# Minibinder interface with SecB

The target was SecB from Rhodospirillales, a bacterial protein-export chaperone. The site comprised an exposed β-strand and the helices beside it, and the binder was a 64-residue minibinder.

Target sequence: MANTPETTSGNGEGAAAAPGTGDGAPAQPPLTINAQYIKDLSFEAPSAPGIFKEMQNRQPDINVNVNVQATPLGDNAYEVVLVTRAECKLAESTAFLTELSYGGVFTLNVPQEHLRPVLLIECPRILFPFARHILANTTREGGFLPLMLGPIDFVAMYQRHAQQQQDQQQAAAGGDQGGSVA

Starting binder: GVKNYRYREDEDGNEYWAYYEYNPEDGKYYLVRFREDPDGTVEIDIHARKEEPTDEQFERFYFQ

Modelled complex:
Amino acid sequence: MANTPETTSGNGEGAAAAPGTGDGAPAQPPLTINAQYIKDLSFEAPSAPGIFKEMQNRQPDINVNVNVQATPLGDNAYEVVLVTRAECKLAESTAFLTELSYGGVFTLNVPQEHLRPVLLIECPRILFPFARHILANTTREGGFLPLMLGPIDFVAMYQRHAQQQQDQQQAAAGGDQGGSVA
Amino acid sequence: GVKNYRYREDEDGNEYWAYYEYNPEDGKYYLVRFREDPDGTVEIDIHARKEEPTDEQFERFYFQ
Repeated sequence: MANTPETTSGNGEGAAAAPGTGDGAPAQPPLTINAQYIKDLSFEAPSAPGIFKEMQNRQPDINVNVNVQATPLGDNAYEVVLVTRAECKLAESTAFLTELSYGGVFTLNVPQEHLRPVLLIECPRILFPFARHILANTTREGGFLPLMLGPIDFVAMYQRHAQQQQDQQQAAAGGDQGGSVA
Repeated sequence: GVKNYRYREDEDGNEYWAYYEYNPEDGKYYLVRFREDPDGTVEIDIHARKEEPTDEQFERFYFQ
């Protein structure tokens, strides 16, 4: 019945080249992807088919909004949802509107001080390529050139946020250096 | 670099940070707003646009 695990990997203490020679390191990785899923996907092309003729001669105006929300689920689990909304307009006409809510459930085994960077950098970074692919495919199926989401540097965004938060904390605490961020 | 960095806290204790900057990889301006709720919920809103936002356009994004 239970012939699956090779837990008899023998405690080969000598063979384990465990980096950091931990203290009996946790059995769980710091981040586990438990699930990924589309929560909502919509696509509308209200001016089709006439708009396709107009698209041949005009440059579209594409506006993209991206929202990332991380919500605790309990037991060190979080749902991270990446919502992307895109509107493509040609002059006054709407060529397409699309929205994708793409979610993932992540279990995090990290110290408290690392929780926010993982939720705001690593989790969205994992979801983003899937969301990009879904939107590109959806817009292509809608008869348009595939929408390719621009590069989003979540690391840089978090680093700037953390620096500004630190600068604000120092200004509030320091009194004698009432300088603003340069 | 980052421009128009703003911070506020609303009456429910949610904290908001916002700014914008130019991304040379795709030639667009990215407006970014972070929200953190007291219950641990975190949110990032990102709006990408071709032209640099005016002060009024950024204020609308910041207070959305």

All structures and binding changes described here were computed, not observed in an experiment.

At the start, binder strand 4 paired with target residues V64 to A70. Other binder side chains faced target R116, L120 and the helical stretch from M157 to Q168. Each variant was made from, and compared with, the best design so far, called the template.

## The paired strand and neighbouring helices

E43F+H47T impaired predicted binding. Binder E43 and H47, both on strand 4, had hydrogen-bonded to target N67 and N65, respectively. Phenylalanine cannot replace such a bond and threonine has a shorter reach, but the variant could not be placed reliably, so the cause stayed uncertain.

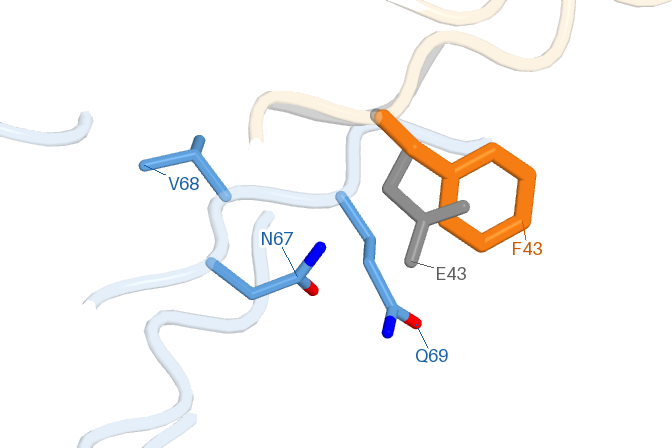
E43F beside target N67, V68 and Q69, with the old side chain gray, the new one orange and target residues blue. Only one of the repeated predictions is pictured each time, with dashes for its possible hydrogen bonds; the text counts only contacts that most of the models share.

The affinity of Y19F+E36M was estimated to be close to the template's. Binder Y19, on strand 2, had rested on target R160, whereas F19 only grazed M157. On strand 3, M36 exchanged a salt bridge to target R116 for packing against R116 and Y158. The binder shifted, and new hydrogen bonds may have offset the losses. Neither edit was kept.

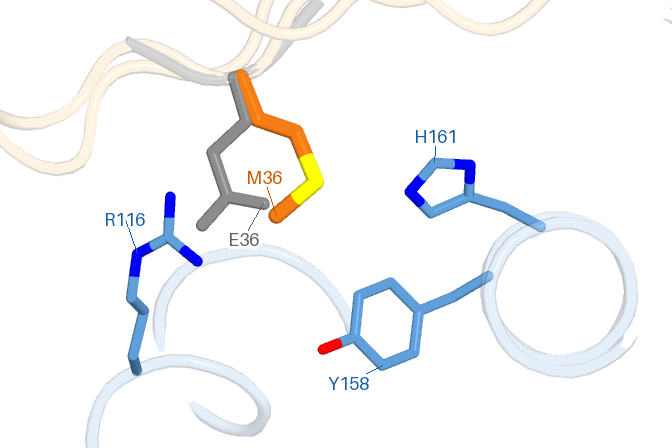
E36M near target R116, Y158 and H161, with the old binder laid onto the new pose.

Under D39S+A48Y, modelled binding was essentially unaffected, and the template stayed. Binder loop position 39 hardly reached target P72 with either side chain. Y48 retained the backbone bond to target V64 and added packing against V64 and V66, with no evident net benefit.

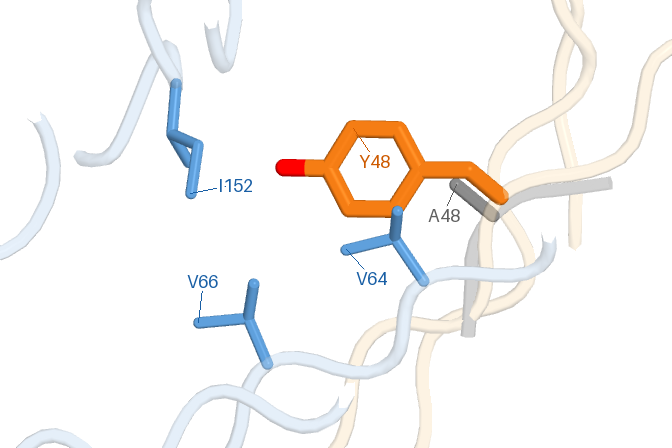
A48Y beside target V64, V66 and I152.

Y19S was predicted to leave the binder about as able to bind, and was not kept. It removed the ring that had lain against target R160. That contact may have been dispensable, although the variant gave no dependable structure.

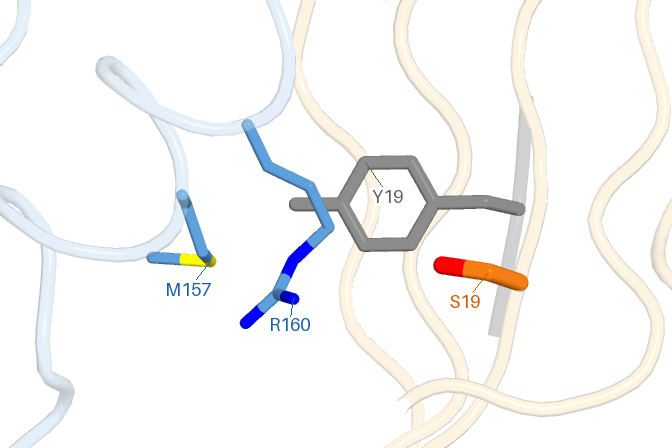
Y19S beside target M157 and R160.

After N23E+F34Q, computed binding was reduced. Binder N23 had only brushed target P151, while F34, on strand 3, had sat against L120, M157 and H161. A polar amide would probably suit that largely nonpolar patch poorly, but the edits were not separated and the variant's placement was uncertain.

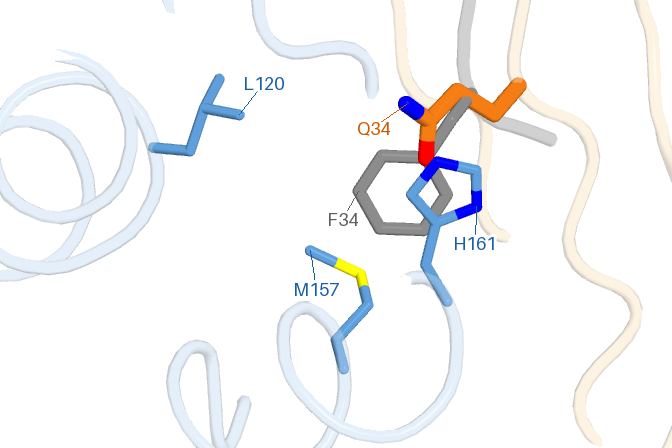
F34Q among target L120, M157 and H161.

E21G+H47D greatly improved predicted binding and became the template. Glycine removed binder E21's salt bridge to target R160, and D47 only skimmed V64 and N65 where histidine had hydrogen-bonded to N65. These local losses did not explain the gain. Elsewhere, binder D45 picked up a hydrogen bond to target N65, and binder R6 and W17 reached target Q164, so a small resettling may have helped.

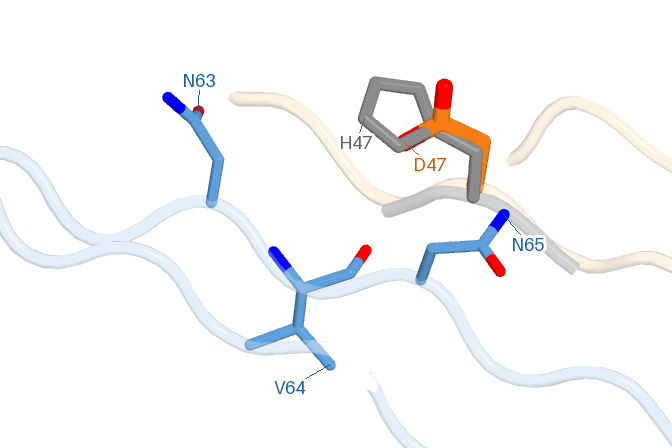
H47D beside target N63, V64 and N65.

## The helical face and adjoining nonpolar patch

The affinity of W17Q+F34M was estimated to be far below the template's. Binder W17, on strand 2, had covered target H161, Q164 and Q165, and F34 had met M157 and H161. No reliable complex emerged. Replacing two broad rings with flexible chains plausibly removed support along this helix.

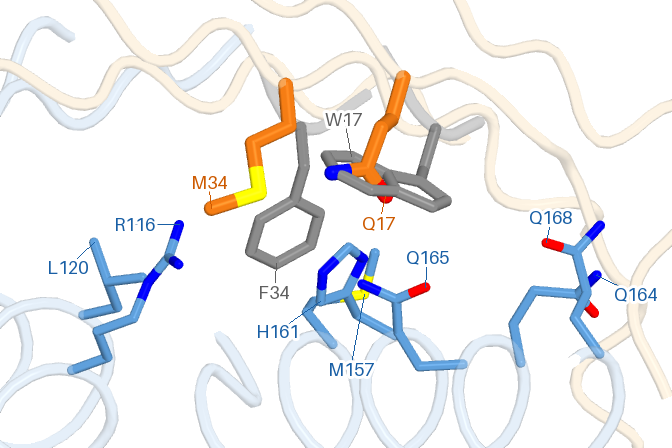
W17Q+F34M with target R116, L120, M157, H161, Q164, Q165 and Q168.

Under F34S+G40W, modelled binding was much worse, with no trustworthy placement. Serine removed the binder's ring from target M157 and H161, while tryptophan added bulk where G40 had lightly touched target A70 and P72. Lost packing, crowding or the loss of glycine's backbone freedom could each have contributed.

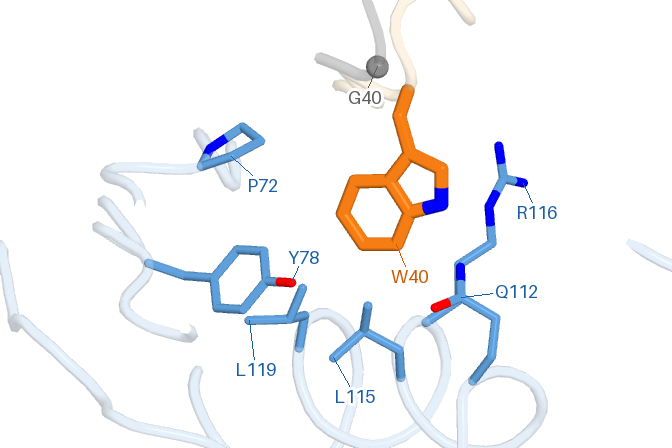
G40W near target P72, Y78, Q112, L115, R116 and L119.

W17S+V42W was predicted to leave the binder far less able to bind. Binder W17 again lost its ring, and V42, which had bonded through its backbone to target A70 and leaned on L120, became much larger. The new geometry was unresolved, and either edit could have been responsible.

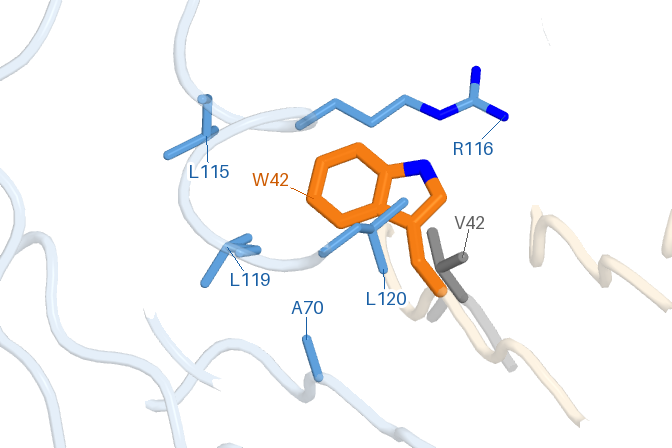
V42W among target A70, L115, R116, L119 and L120.

After V42Y+I46M, computed binding was reduced, although both strand 4 positions kept their backbone bonds. Binder Y42 extended beyond target L120 to R116 and L119. M46 still met target V66 and M157 but lost I152. The β-branched originals may have supported the strand and fitted its neighbours better.

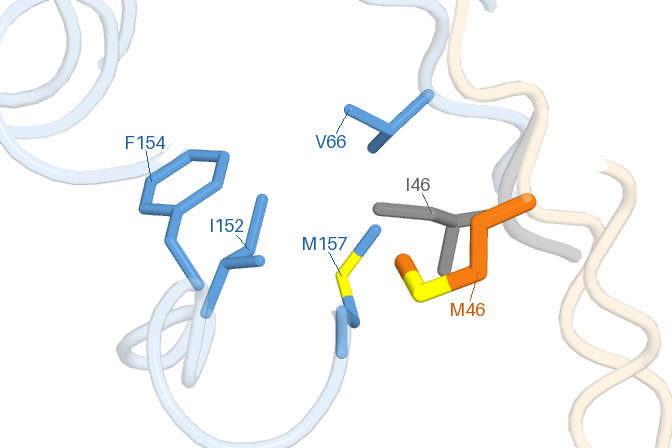
I46M among target V66, I152, F154 and M157.

Y7A+V32L severely impaired predicted binding. Binder Y7, on strand 1, had lain against target Q168, and V32, on strand 3, against M157. Alanine may have left a gap, or leucine may have crowded the methionine. The variant's position was too uncertain to tell.

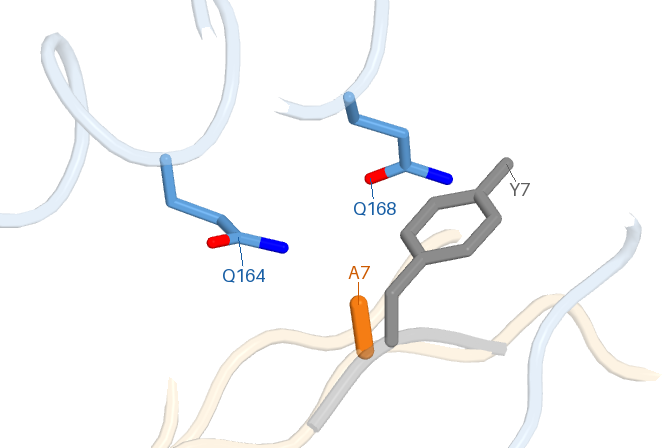
Y7A beside target Q164 and Q168.

The affinity of I46Y was estimated to be far lower than the template's. Binder Y46 kept isoleucine's backbone bonds and its packing with target V66, I152 and M157, so local contacts offered no explanation. Farther off, contacts with target R160 and Q164 were rearranged, suggesting that the larger, more polar ring disturbed the overall fit.

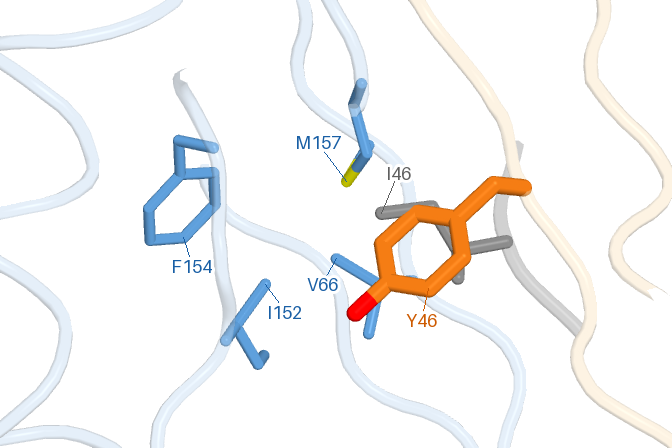
I46Y among target V66, I152, F154 and M157.

## Charged and polar residues on the helices

Under E36D, modelled binding was much better, and this variant became the template. Binder E36 had formed a salt bridge with target R116 and hydrogen bonds with H161 and Q165. Aspartate, one carbon shorter, kept the bridge and lay against R116 but gave up those bonds. Binder Y5 now hydrogen-bonded to target H161, and Y19 to the backbone of M157. The shorter acid may have let the binder sit better against the helix.

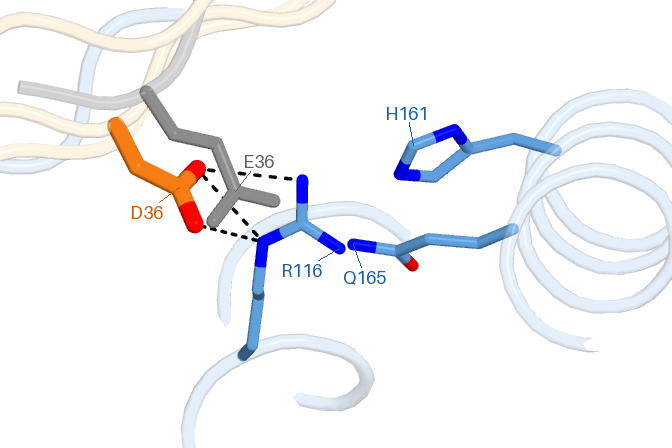
E36D beside target R116, H161 and Q165.

G21E was predicted to leave the binder about as able to bind, so G21 stayed. The edit restored the salt bridge to target R160, perhaps too exposed to water to be worth much. This suggested that H47D had driven the earlier paired gain, although the template had since changed.

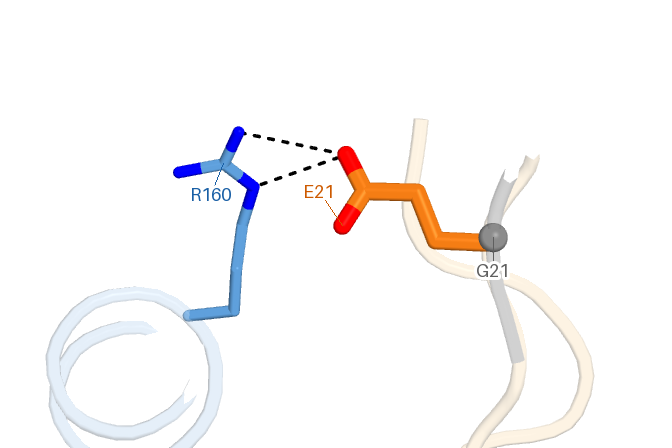
G21E beside target R160.

After Y5V+Y7L, computed binding was sharply reduced. In the binder's N-terminal loop, V5 still touched target Q164 but lost tyrosine's hydrogen bond to H161 and its contact with Q168. Binder Y7 had only grazed Q168 in this template, and L7 made no lasting contact. Position 5 seemed the likelier cause, but it was not tested alone.

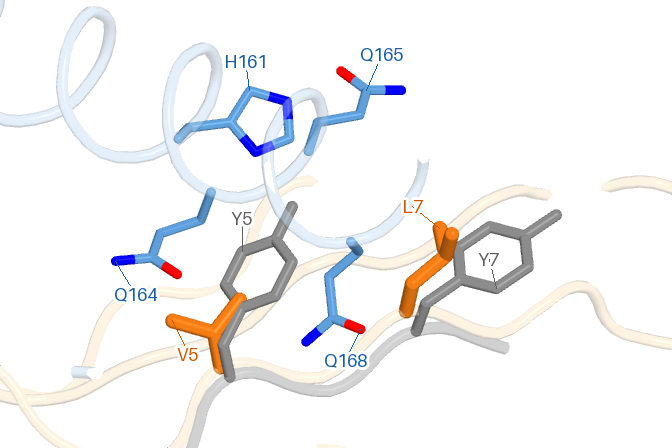
Y5V+Y7L beside target H161, Q164, Q165 and Q168.

## Side chains around the strand pair

I44M+A48I improved predicted binding and became the template. Binder M44 kept the backbone bond to target V68 and the contact with L120, while trading packing on V68 and M157 for F154. Where A48 had scarcely reached target V64, I48 formed a backbone bond to it and lay against I152. Together, the edits probably filled the nonpolar surface beside the strand better.

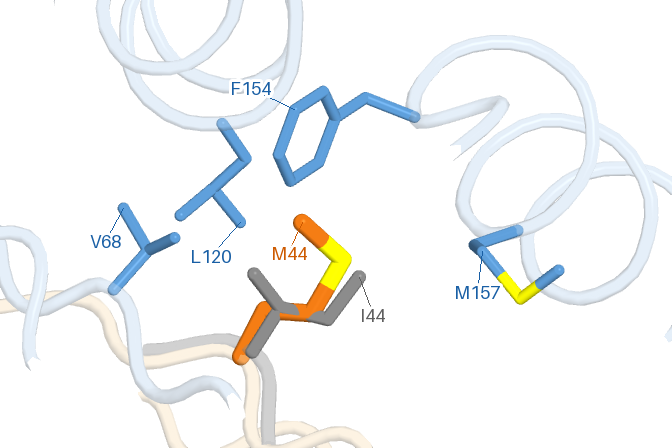
I44M among target V68, L120, F154 and M157.

The affinity of F34Y+E43I was estimated to be far below the template's. Binder Y34 gained a hydrogen bond to the backbone of target M157 but lost contact with Y158. I43 rested on target Q69, giving up glutamate's hydrogen bond to N67. Burying a hydroxyl, losing that polar bond, or both may have been costly.

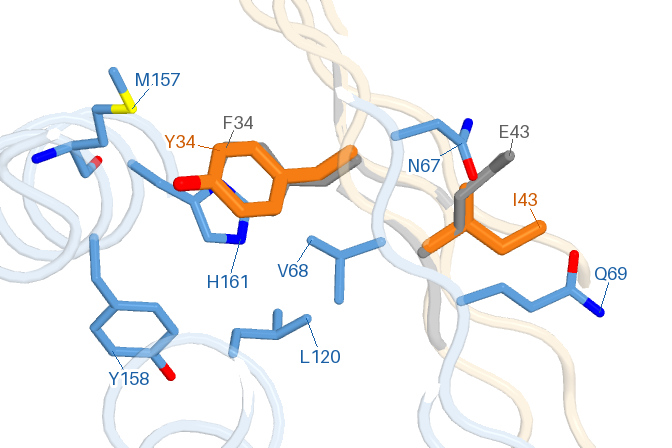
F34Y+E43I with target N67, V68, Q69, L120, M157, Y158 and H161.

## The whole interface

The best design carried E21G+E36D+I44M+H47D+A48I. Its predicted binding was far better than the starting binder's, and its interface was modelled with confidence.

Final binder: GVKNYRYREDEDGNEYWAYYGYNPEDGKYYLVRFRDDPDGTVEMDIDIRKEEPTDEQFERFYFQ

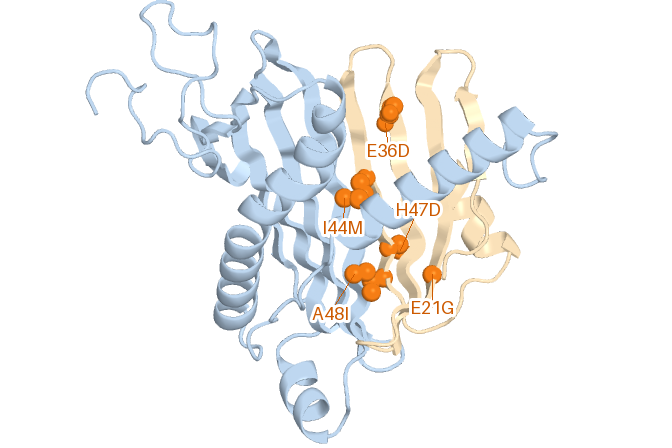
The final complex, with the target pale blue, the binder pale orange and side chains that differ from the start as orange spheres.

The predictions favoured a binder strand pairing through positions 42, 44, 46 and 48 with target A70, V68, V66 and V64. Its preferred side chains were nonpolar: compact V42 and I46, with M44 and I48 as a pair. On the strand's other face, the best design placed acidic E43 and D45 against the target's asparagines, with aspartate also at 47. Toward the helices, the predictions favoured a short acid at binder position 36 for target R116, and aromatic Y5, W17 and F34 around target H161. A salt bridge to target R160 made little difference.

The clearest edit to avoid was tyrosine at binder position 46. Variants that replaced binder Y5, Y7, W17, F34 or E43, or put a large ring at 42, also had weaker predicted binding, though each carried a second edit.